Designing a minibinder for a CheY-like chemotaxis protein

The target is a CheY-like chemotaxis protein from Flavobacteriales.

Target sequence: MSYHRILQIDDDSDDCELFLEALEAVSTVNYTAIYNPIEALRKLLQKEIEPDIIFLDLNMPIMSGIEFLTEIKKDIKLREIPIIIYSTSQLEDIIREAKEYGAQDFISKPNNFNELKNILKQYVVAD

Starting binder sequence: HPLTPAEREERKAELRRMIEEVRGKFMVFIANNDLRDLSPGEEAYLGDLIDVADRLMDEYKAQ

The predicted pose of the binder on its target:
């Protein structure tokens, strides 16, 4: 499965910049970063952006990734968008909770750039 | 004038409380309104909530 319209929701701008650098190294897909999950939810609900996959951080002060998952899954159209958790957490309970709330996958943020590139290829490079 | 460690923690706690308040107002708003059919006043209110959230996030991260 190869995706073409990537939305990253993460309040850490450095993580977003690194993600984008890795994504551009392996693809030419469309990318949008939104740091504020409240703004992301508004734009999604108002159809200002229409991603085909979302990478979502869990630890955001305004609205946690779990809270965001809960809200997006209430909408009949938005709940069909694959949501990949992309977070520093490695705790099994948090991973299980995210999947119970409908995350398709859980990725712990890697320690190096080459690992990040290899992870992203799985989503944006057709076999 | 830089804050002491204790003052910084108190400011972070204050910011956290304000962040929770803005999130709560947003959650109430989306529960009671169709975001695809907002009045001009409702659009302005939502925009103000988002602007406040952005400012609070920036301050929180700066602590």
């Amino acid at each position: 499965m190869s995706y073409h319209r990537i939305l990253q929701i993460d309040d850490d701008s450095d993580d977003c910049e690194l993600f984008l650098e890795a994504l551009e190294a392996v693809s030419t897909v469309n990318y949008t970063a939104i740091y504020n999950p409240i703004e992301a939810l508004r734009k999604l609900l108002q159809k200002e952006i229409e991603p085909d996959i979302i990478f979502l951080d869990l630890n955001m002060p305004i609205m946690s990734g779990i809270e965001f998952l809960t809200e997006i899954k209430k909408d009949i159209k938005l709940r069909e968008i694959p949501i990949i958790i992309y977070s520093t957490s490695q705790l099994e309970d948090i991973i299980r909770e995210a999947k119970e709330y409908g995350a398709q996958d859980f990725i712990s943020k890697p320690n190096n750039f080459n690992e990040l590139k290899n992870i992203l290829k799985q989503y944006v490079v057709a076999d | 004038h830089p804050l002491t460690p204790a003052e910084r923690e108190e400011r972070k706690a204050e910011l956290r409380r304000m962040i929770e308040e803005v999130r709560g107002k947003f959650m109430v708003f989306i529960a009671n309104n169709d975001l695809r059919d907002l009045s001009p006043g409702e659009e302005a209110y939502l925009g103000d909530l988002i602007d406040v959230a952005d400012r609070l996030m920036d301050e929180y991260k700066a602590q």

Every structure and binding outcome here is computed, not measured.

The starting binder is our baseline, and its Leu46, in the second helix, rests against the target's Arg42. What is Leu46His likely to do to binding?

Prediction: Likely diminish it greatly. Histidine still meets Arg42, while the binder's Leu35 shifts from that arginine to the target's Leu41. A polar ring may fit against the arginine's hydrocarbon stem less well than leucine does.

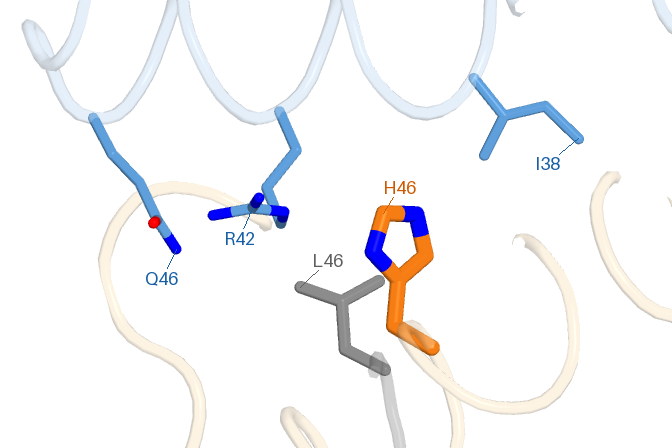
Leu46His beside target Ile38, Arg42 and Gln46, with the old side chain gray, the new one orange and target residues blue. Only one of the repeated predictions is pictured each time, with dashes for its possible hydrogen bonds; the text follows the consensus of the predictions, so the two can differ.

Met27, in the binder's first helix, only grazes the target's Met63 and Glu71. What happens to binding in the Met27Asn variant?

Prediction: It likely goes down. Asparagine makes no lasting contact, and binder Leu35 loses target Arg42. A short, polar side chain probably cannot cover this edge of the interface.

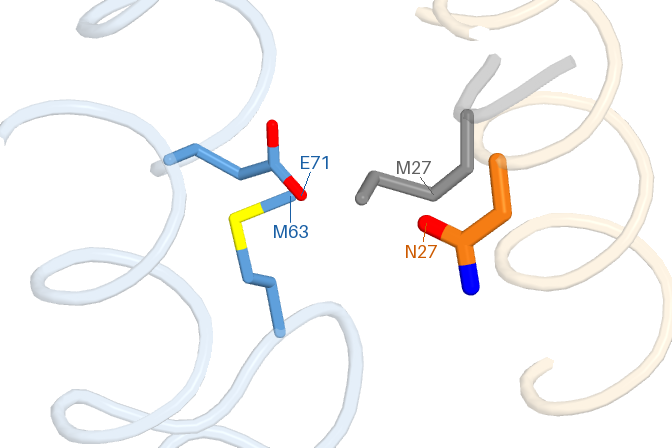
Met27Asn with target Met63 and Glu71.

Take the same methionine, with its light touch on target Met63 and Glu71. Could Met27Tyr cost the binder some of its grip?

Prediction: No, the modelled grip tightens, and Met27Tyr enters the baseline. Tyrosine brushes the target's Met63, Glu67 and Glu71, while binder Leu35 moves from target Arg42 to Leu41. The broad ring may cover this patch better, although its contacts are light.

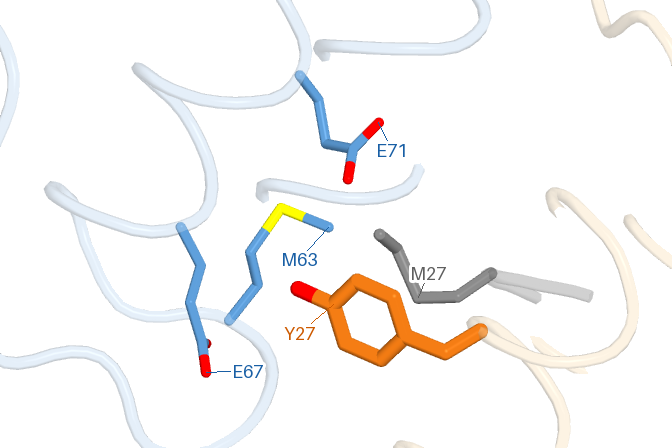
Met27Tyr with target Met63, Glu67 and Glu71.

Asp48, in the binder's second helix, has no regular partner on the target. What is Asp48Ser likely to do to binding?

Prediction: Likely next to nothing, so the baseline stands. Serine finds no partner either, though binder Asp54 now leans on target Asn36. The charge at position 48 appears to matter little.

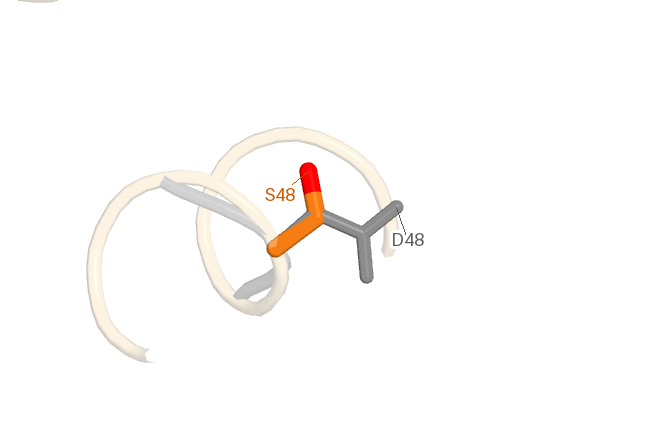
Asp48Ser, with no target residue near enough to show.

From the binder's first helix, Arg23 lies against target Ile62, hydrogen-bonds to its backbone and forms a salt bridge with target Glu67. What happens to binding with Arg23Phe?

Prediction: It likely goes down. The ring settles against the target's Pro37, Ile38 and Met63, and binder Phe26 loses touch with that methionine. The new nonpolar contacts apparently fail to repay the lost hydrogen bond and salt bridge.

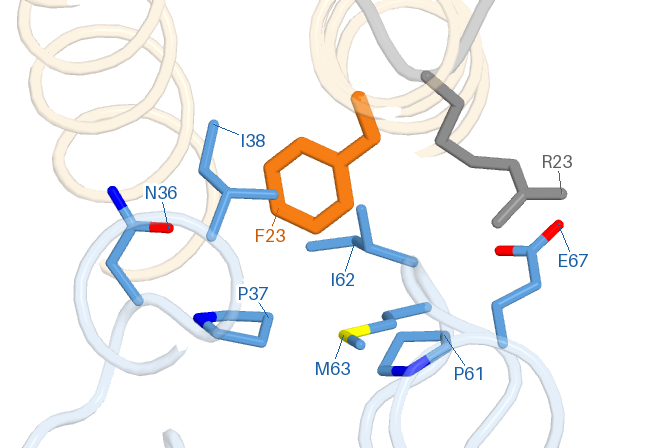
Arg23Phe with nearby target residues, including Pro37, Ile38, Ile62, Met63 and Glu67.

Ile50, in the binder's second helix, sits against target Ile38 and Glu39 and makes a backbone hydrogen bond to target Asn36. Could Ile50Arg cost the binder some grip?

Prediction: Yes, the grip is expected to loosen. Arginine keeps the hydrogen bond and gains a salt bridge to Glu39, but leaves Ile38 and brings its positive charge near the target's Arg42. Lost packing and repulsion plausibly outweigh the new ion pair.

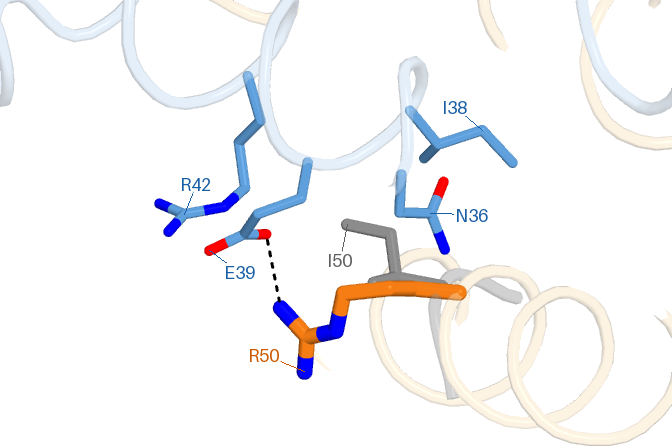
Ile50Arg with target Asn36, Ile38, Glu39 and Arg42.

Return to binder Arg23, which holds target Ile62 and Glu67. What is Arg23Lys likely to do to binding?

Prediction: Likely diminish it. Lysine preserves both the salt bridge and the hydrogen bond, yet lies against target Met63 and Glu67 instead of Ile62, and binder Ile19 loses target Pro61. Charge alone seems insufficient: both replacements give up arginine's fit against Ile62.

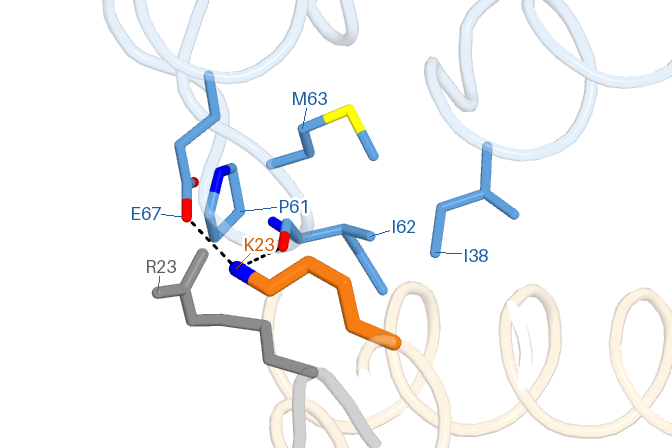
Arg23Lys with target Ile38, Pro61, Ile62, Met63 and Glu67.

The binder's Leu38, in the loop between its helices, just skims target Gln46. What happens to binding in the Leu38Lys variant?

Prediction: It likely drops sharply. Lysine makes fuller contact with Gln46, but amid other shifts, binder Arg23 stops packing against target Ile62 and binder Leu35 leaves target Leu41. Perhaps leucine helps shape the loop, though the contacts do not establish why the loss is so large.

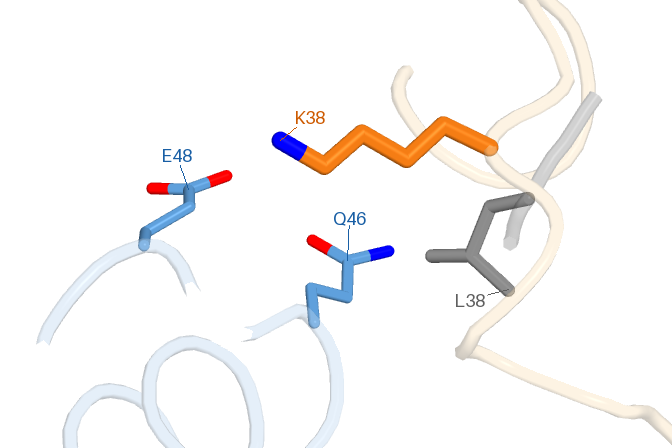
Leu38Lys with target Gln46 and Glu48, the old binder overlaid on the new pose.

Glu43, early in the binder's second helix, hydrogen-bonds to target Gln46. Could Glu43Asn weaken the binder's hold?

Prediction: No, the computed hold strengthens, and Glu43Asn joins Met27Tyr in the baseline. Asparagine keeps the bond to Gln46, and binder Tyr27 settles onto target Met63. A shorter, neutral side chain may make that bond at less cost in lost flexibility and displaced water.

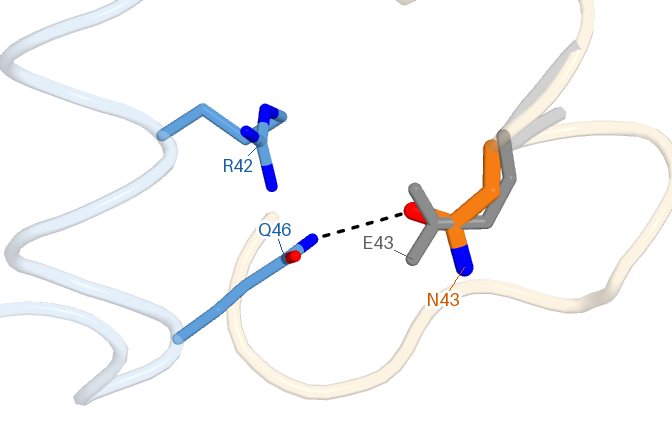
Glu43Asn with target Arg42 and Gln46.

Phe26, in the binder's first helix, nestles against target Ile38 and Met63. What is Phe26Ile likely to do to binding?

Prediction: Likely diminish it severely. Isoleucine reaches only Ile38. Contacts elsewhere go too, including the backbone bond from binder Ile50 to target Asn36, although binder Lys61 gains a salt bridge to target Asp11. The ring probably spans a hydrophobic patch that a smaller, branched side chain cannot.

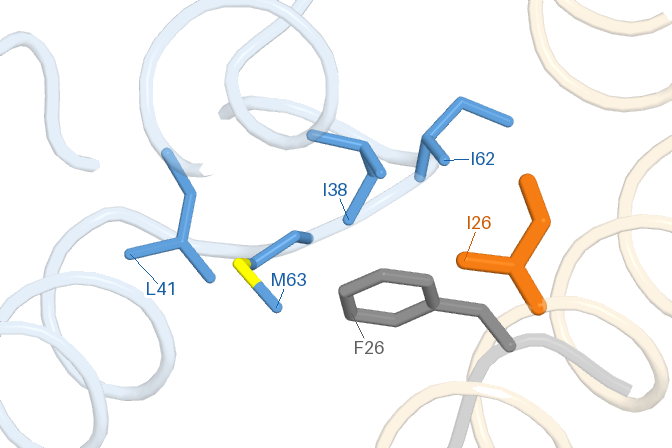
Phe26Ile with target Ile38, Leu41, Ile62 and Met63.

On the same helix, binder Ile19 touches Pro61 and Ile62 in a target loop. What happens to binding with Ile19Leu?

Prediction: It likely falls a long way. Leucine retains only Ile62, and binder Arg23 loses its hydrogen bond to that residue's backbone. Since the two side chains are isomers, the position of the branch seems to be what counts.

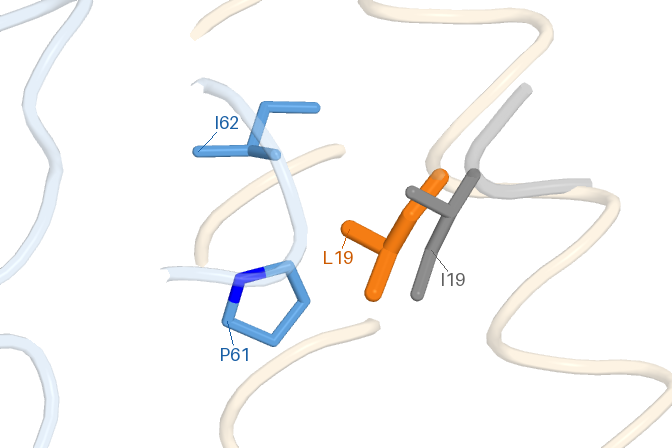
Ile19Leu with target Pro61 and Ile62.

Leu56, in the binder's second helix, makes no sustained contact with the target. Could Leu56Ile cost the binder some grip?

Prediction: No, the grip is predicted to tighten, and Leu56Ile is added to the baseline. Isoleucine has no steady partner either, and binder Tyr27 eases off target Met63. The contacts do not explain the gain; an effect within the binder itself is one possibility.

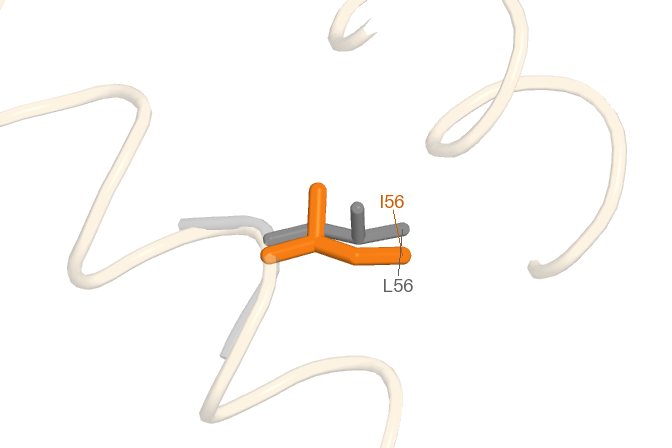
Leu56Ile, with no target residue near enough to show.

This step revisits binder Leu46, still resting on target Arg42. What is Leu46Phe likely to do to binding?

Prediction: Likely diminish it greatly. Phenylalanine keeps Arg42 and adds target Ile38, while binder Tyr27 gains a hydrogen bond to target Glu67. More contacts need not mean a better fit. As with histidine, a flat, rigid ring may be ill suited to this space.

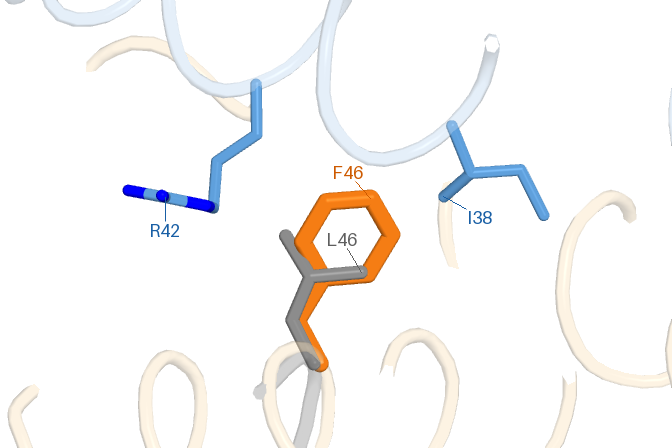
Leu46Phe with target Ile38 and Arg42.

Now exchange that same leucine, the partner of target Arg42, for glycine. What happens to binding in the Leu46Gly variant?

Prediction: It likely goes down steeply. The binder cannot be placed reliably on the target, so there are no new contacts to interpret. Glycine presumably removes needed packing and may also destabilize the helix.

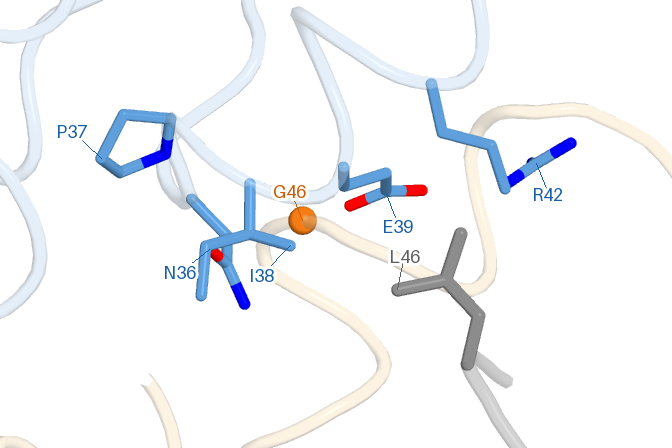
Leu46Gly overlaid on the earlier design's pose, with target Asn36, Pro37, Ile38, Glu39 and Arg42.

Binder Ile50 still lies against target Ile38 and Glu39, its backbone bonded to target Asn36. Could Ile50Thr weaken the hold?

Prediction: Yes, the modelled hold loosens. Threonine only grazes those residues, though binder Val22 picks up target Ile62. It branches as isoleucine does, but is probably too small and polar for this spot.

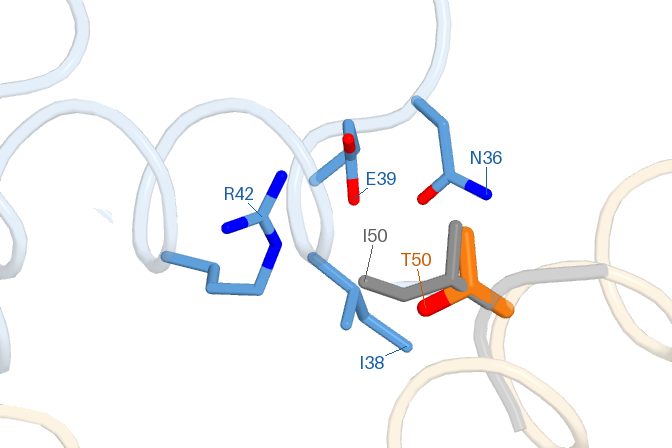
Ile50Thr with target Asn36, Ile38, Glu39 and Arg42.

Ala53, a turn farther along the binder's second helix, touches target Ile62. What is Ala53Leu likely to do to binding?

Prediction: Likely very little, and the baseline keeps alanine. Leucine also meets Ile62, and binder Tyr27 gains target Met63, but binder Arg23 no longer packs against Ile62 and binder Ile50 loses its bond to target Asn36. The gains and losses may simply cancel.

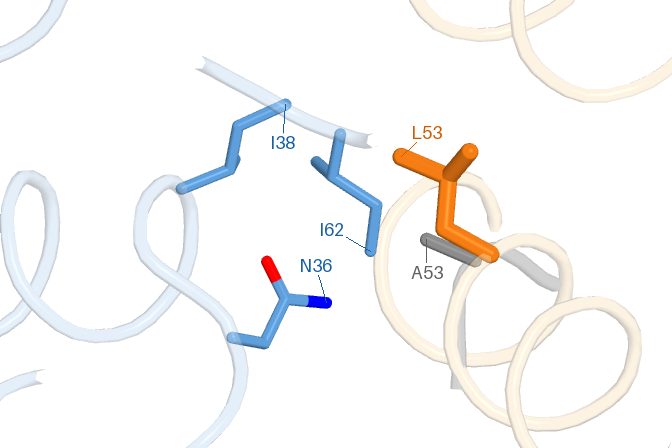
Ala53Leu with target Asn36, Ile38 and Ile62.

In the present baseline, binder Phe26 contacts target Ile38, Leu41 and Met63. What happens to binding with Phe26Val?

Prediction: It likely goes down. Valine keeps only Ile38, while binder Val22 meets target Ile62. This again suggests that the ring's reach matters, though the contacts leave unclear why valine's penalty is milder than isoleucine's.

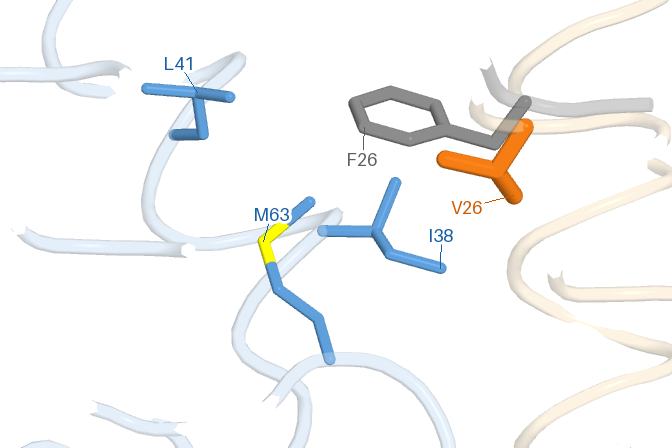
Phe26Val with target Ile38, Leu41 and Met63.

The binder's Tyr27 lightly brushes target Met63, Glu67 and Glu71. Could Tyr27Phe cost the binder some grip?

Prediction: No, the expected grip stays about as before, and tyrosine remains in the baseline. Phenylalanine sits more snugly against Met63 and Glu67. The advantage over methionine therefore seems to come from the aromatic ring, with the hydroxyl dispensable.

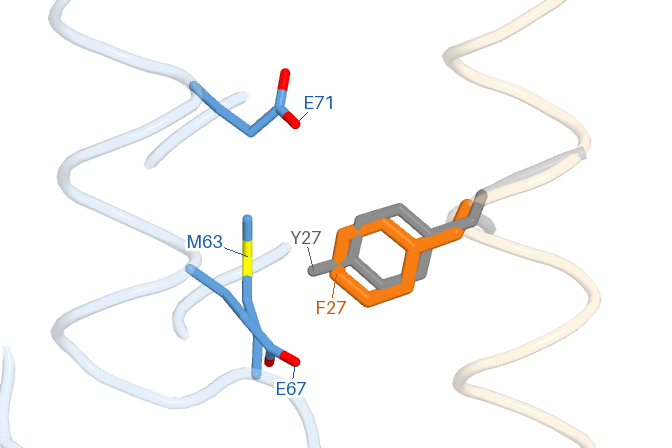
Tyr27Phe with target Met63, Glu67 and Glu71.

Consider binder Ile50 again, with its backbone bond to target Asn36 and its packing against target Ile38 and Glu39. What is Ile50Leu likely to do to binding?

Prediction: Likely diminish it sharply. Leucine touches the same residues but loses the hydrogen bond. Despite some new contacts elsewhere, binder Ile19 leaves target Ile62, binder Phe26 leaves target Met63, and binder Asn43 loses its bond to target Gln46. Moving the branch may shift how the whole binder sits.

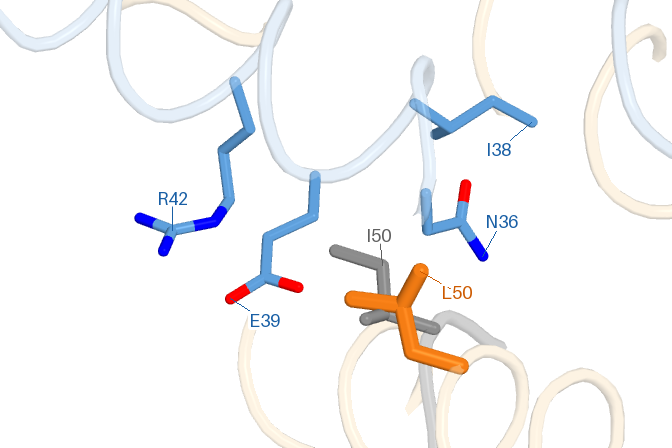
Ile50Leu with target Asn36, Ile38, Glu39 and Arg42.

The best design overall carries Met27Tyr+Glu43Asn+Leu56Ile. It is predicted to bind far better than the starting binder, and its interface is modelled with confidence.

Final binder sequence: HPLTPAEREERKAELRRMIEEVRGKFYVFIANNDLRDLSPGENAYLGDLIDVADRIMDEYKAQ

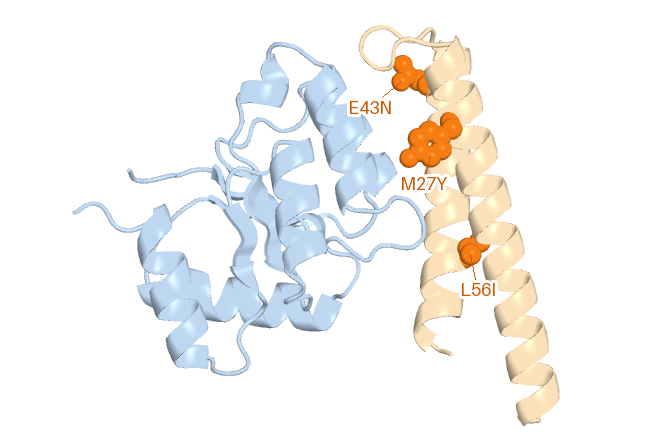
The whole final complex, with the target pale blue, the binder pale orange and the side chains that differ from the start as orange spheres.

So what does this target want from a binder? On the first helix, the predictions favor isoleucine at 19 against target Pro61 and Ile62, arginine at 23 to engage target Ile62 and Glu67, and phenylalanine at 26 across target Ile38, Leu41 and Met63, with an aromatic ring beside it at 27. On the second helix, they favor neutral asparagine at 43 for target Gln46, leucine at 46 against target Arg42, and isoleucine at 50 by target Asn36, Ile38 and Glu39. They also prefer leucine at loop position 38 and isoleucine at 56, although neither makes much direct contact.

The modelled interface further includes binder Leu35 on target Leu41 and Leu45, binder Arg36 paired with target Asp75, binder Ala53 and Met57 on target Ile62, and hydrogen bonds from binder Asp54 and Lys61 to target Asn36 and Asp11, respectively. Of these, only position 53 is varied, and extra bulk there brings no predicted gain.

The predictions argue against rings or glycine at 46, smaller side chains at 26, short polar ones at 27 or 50, and trading hydrophobic packing at 50 for a salt bridge. Even conservative changes, such as leucine at 19 or 50 and lysine at 23, lower predicted binding, which suggests that this surface asks for a particular shape as well as the matching chemistry.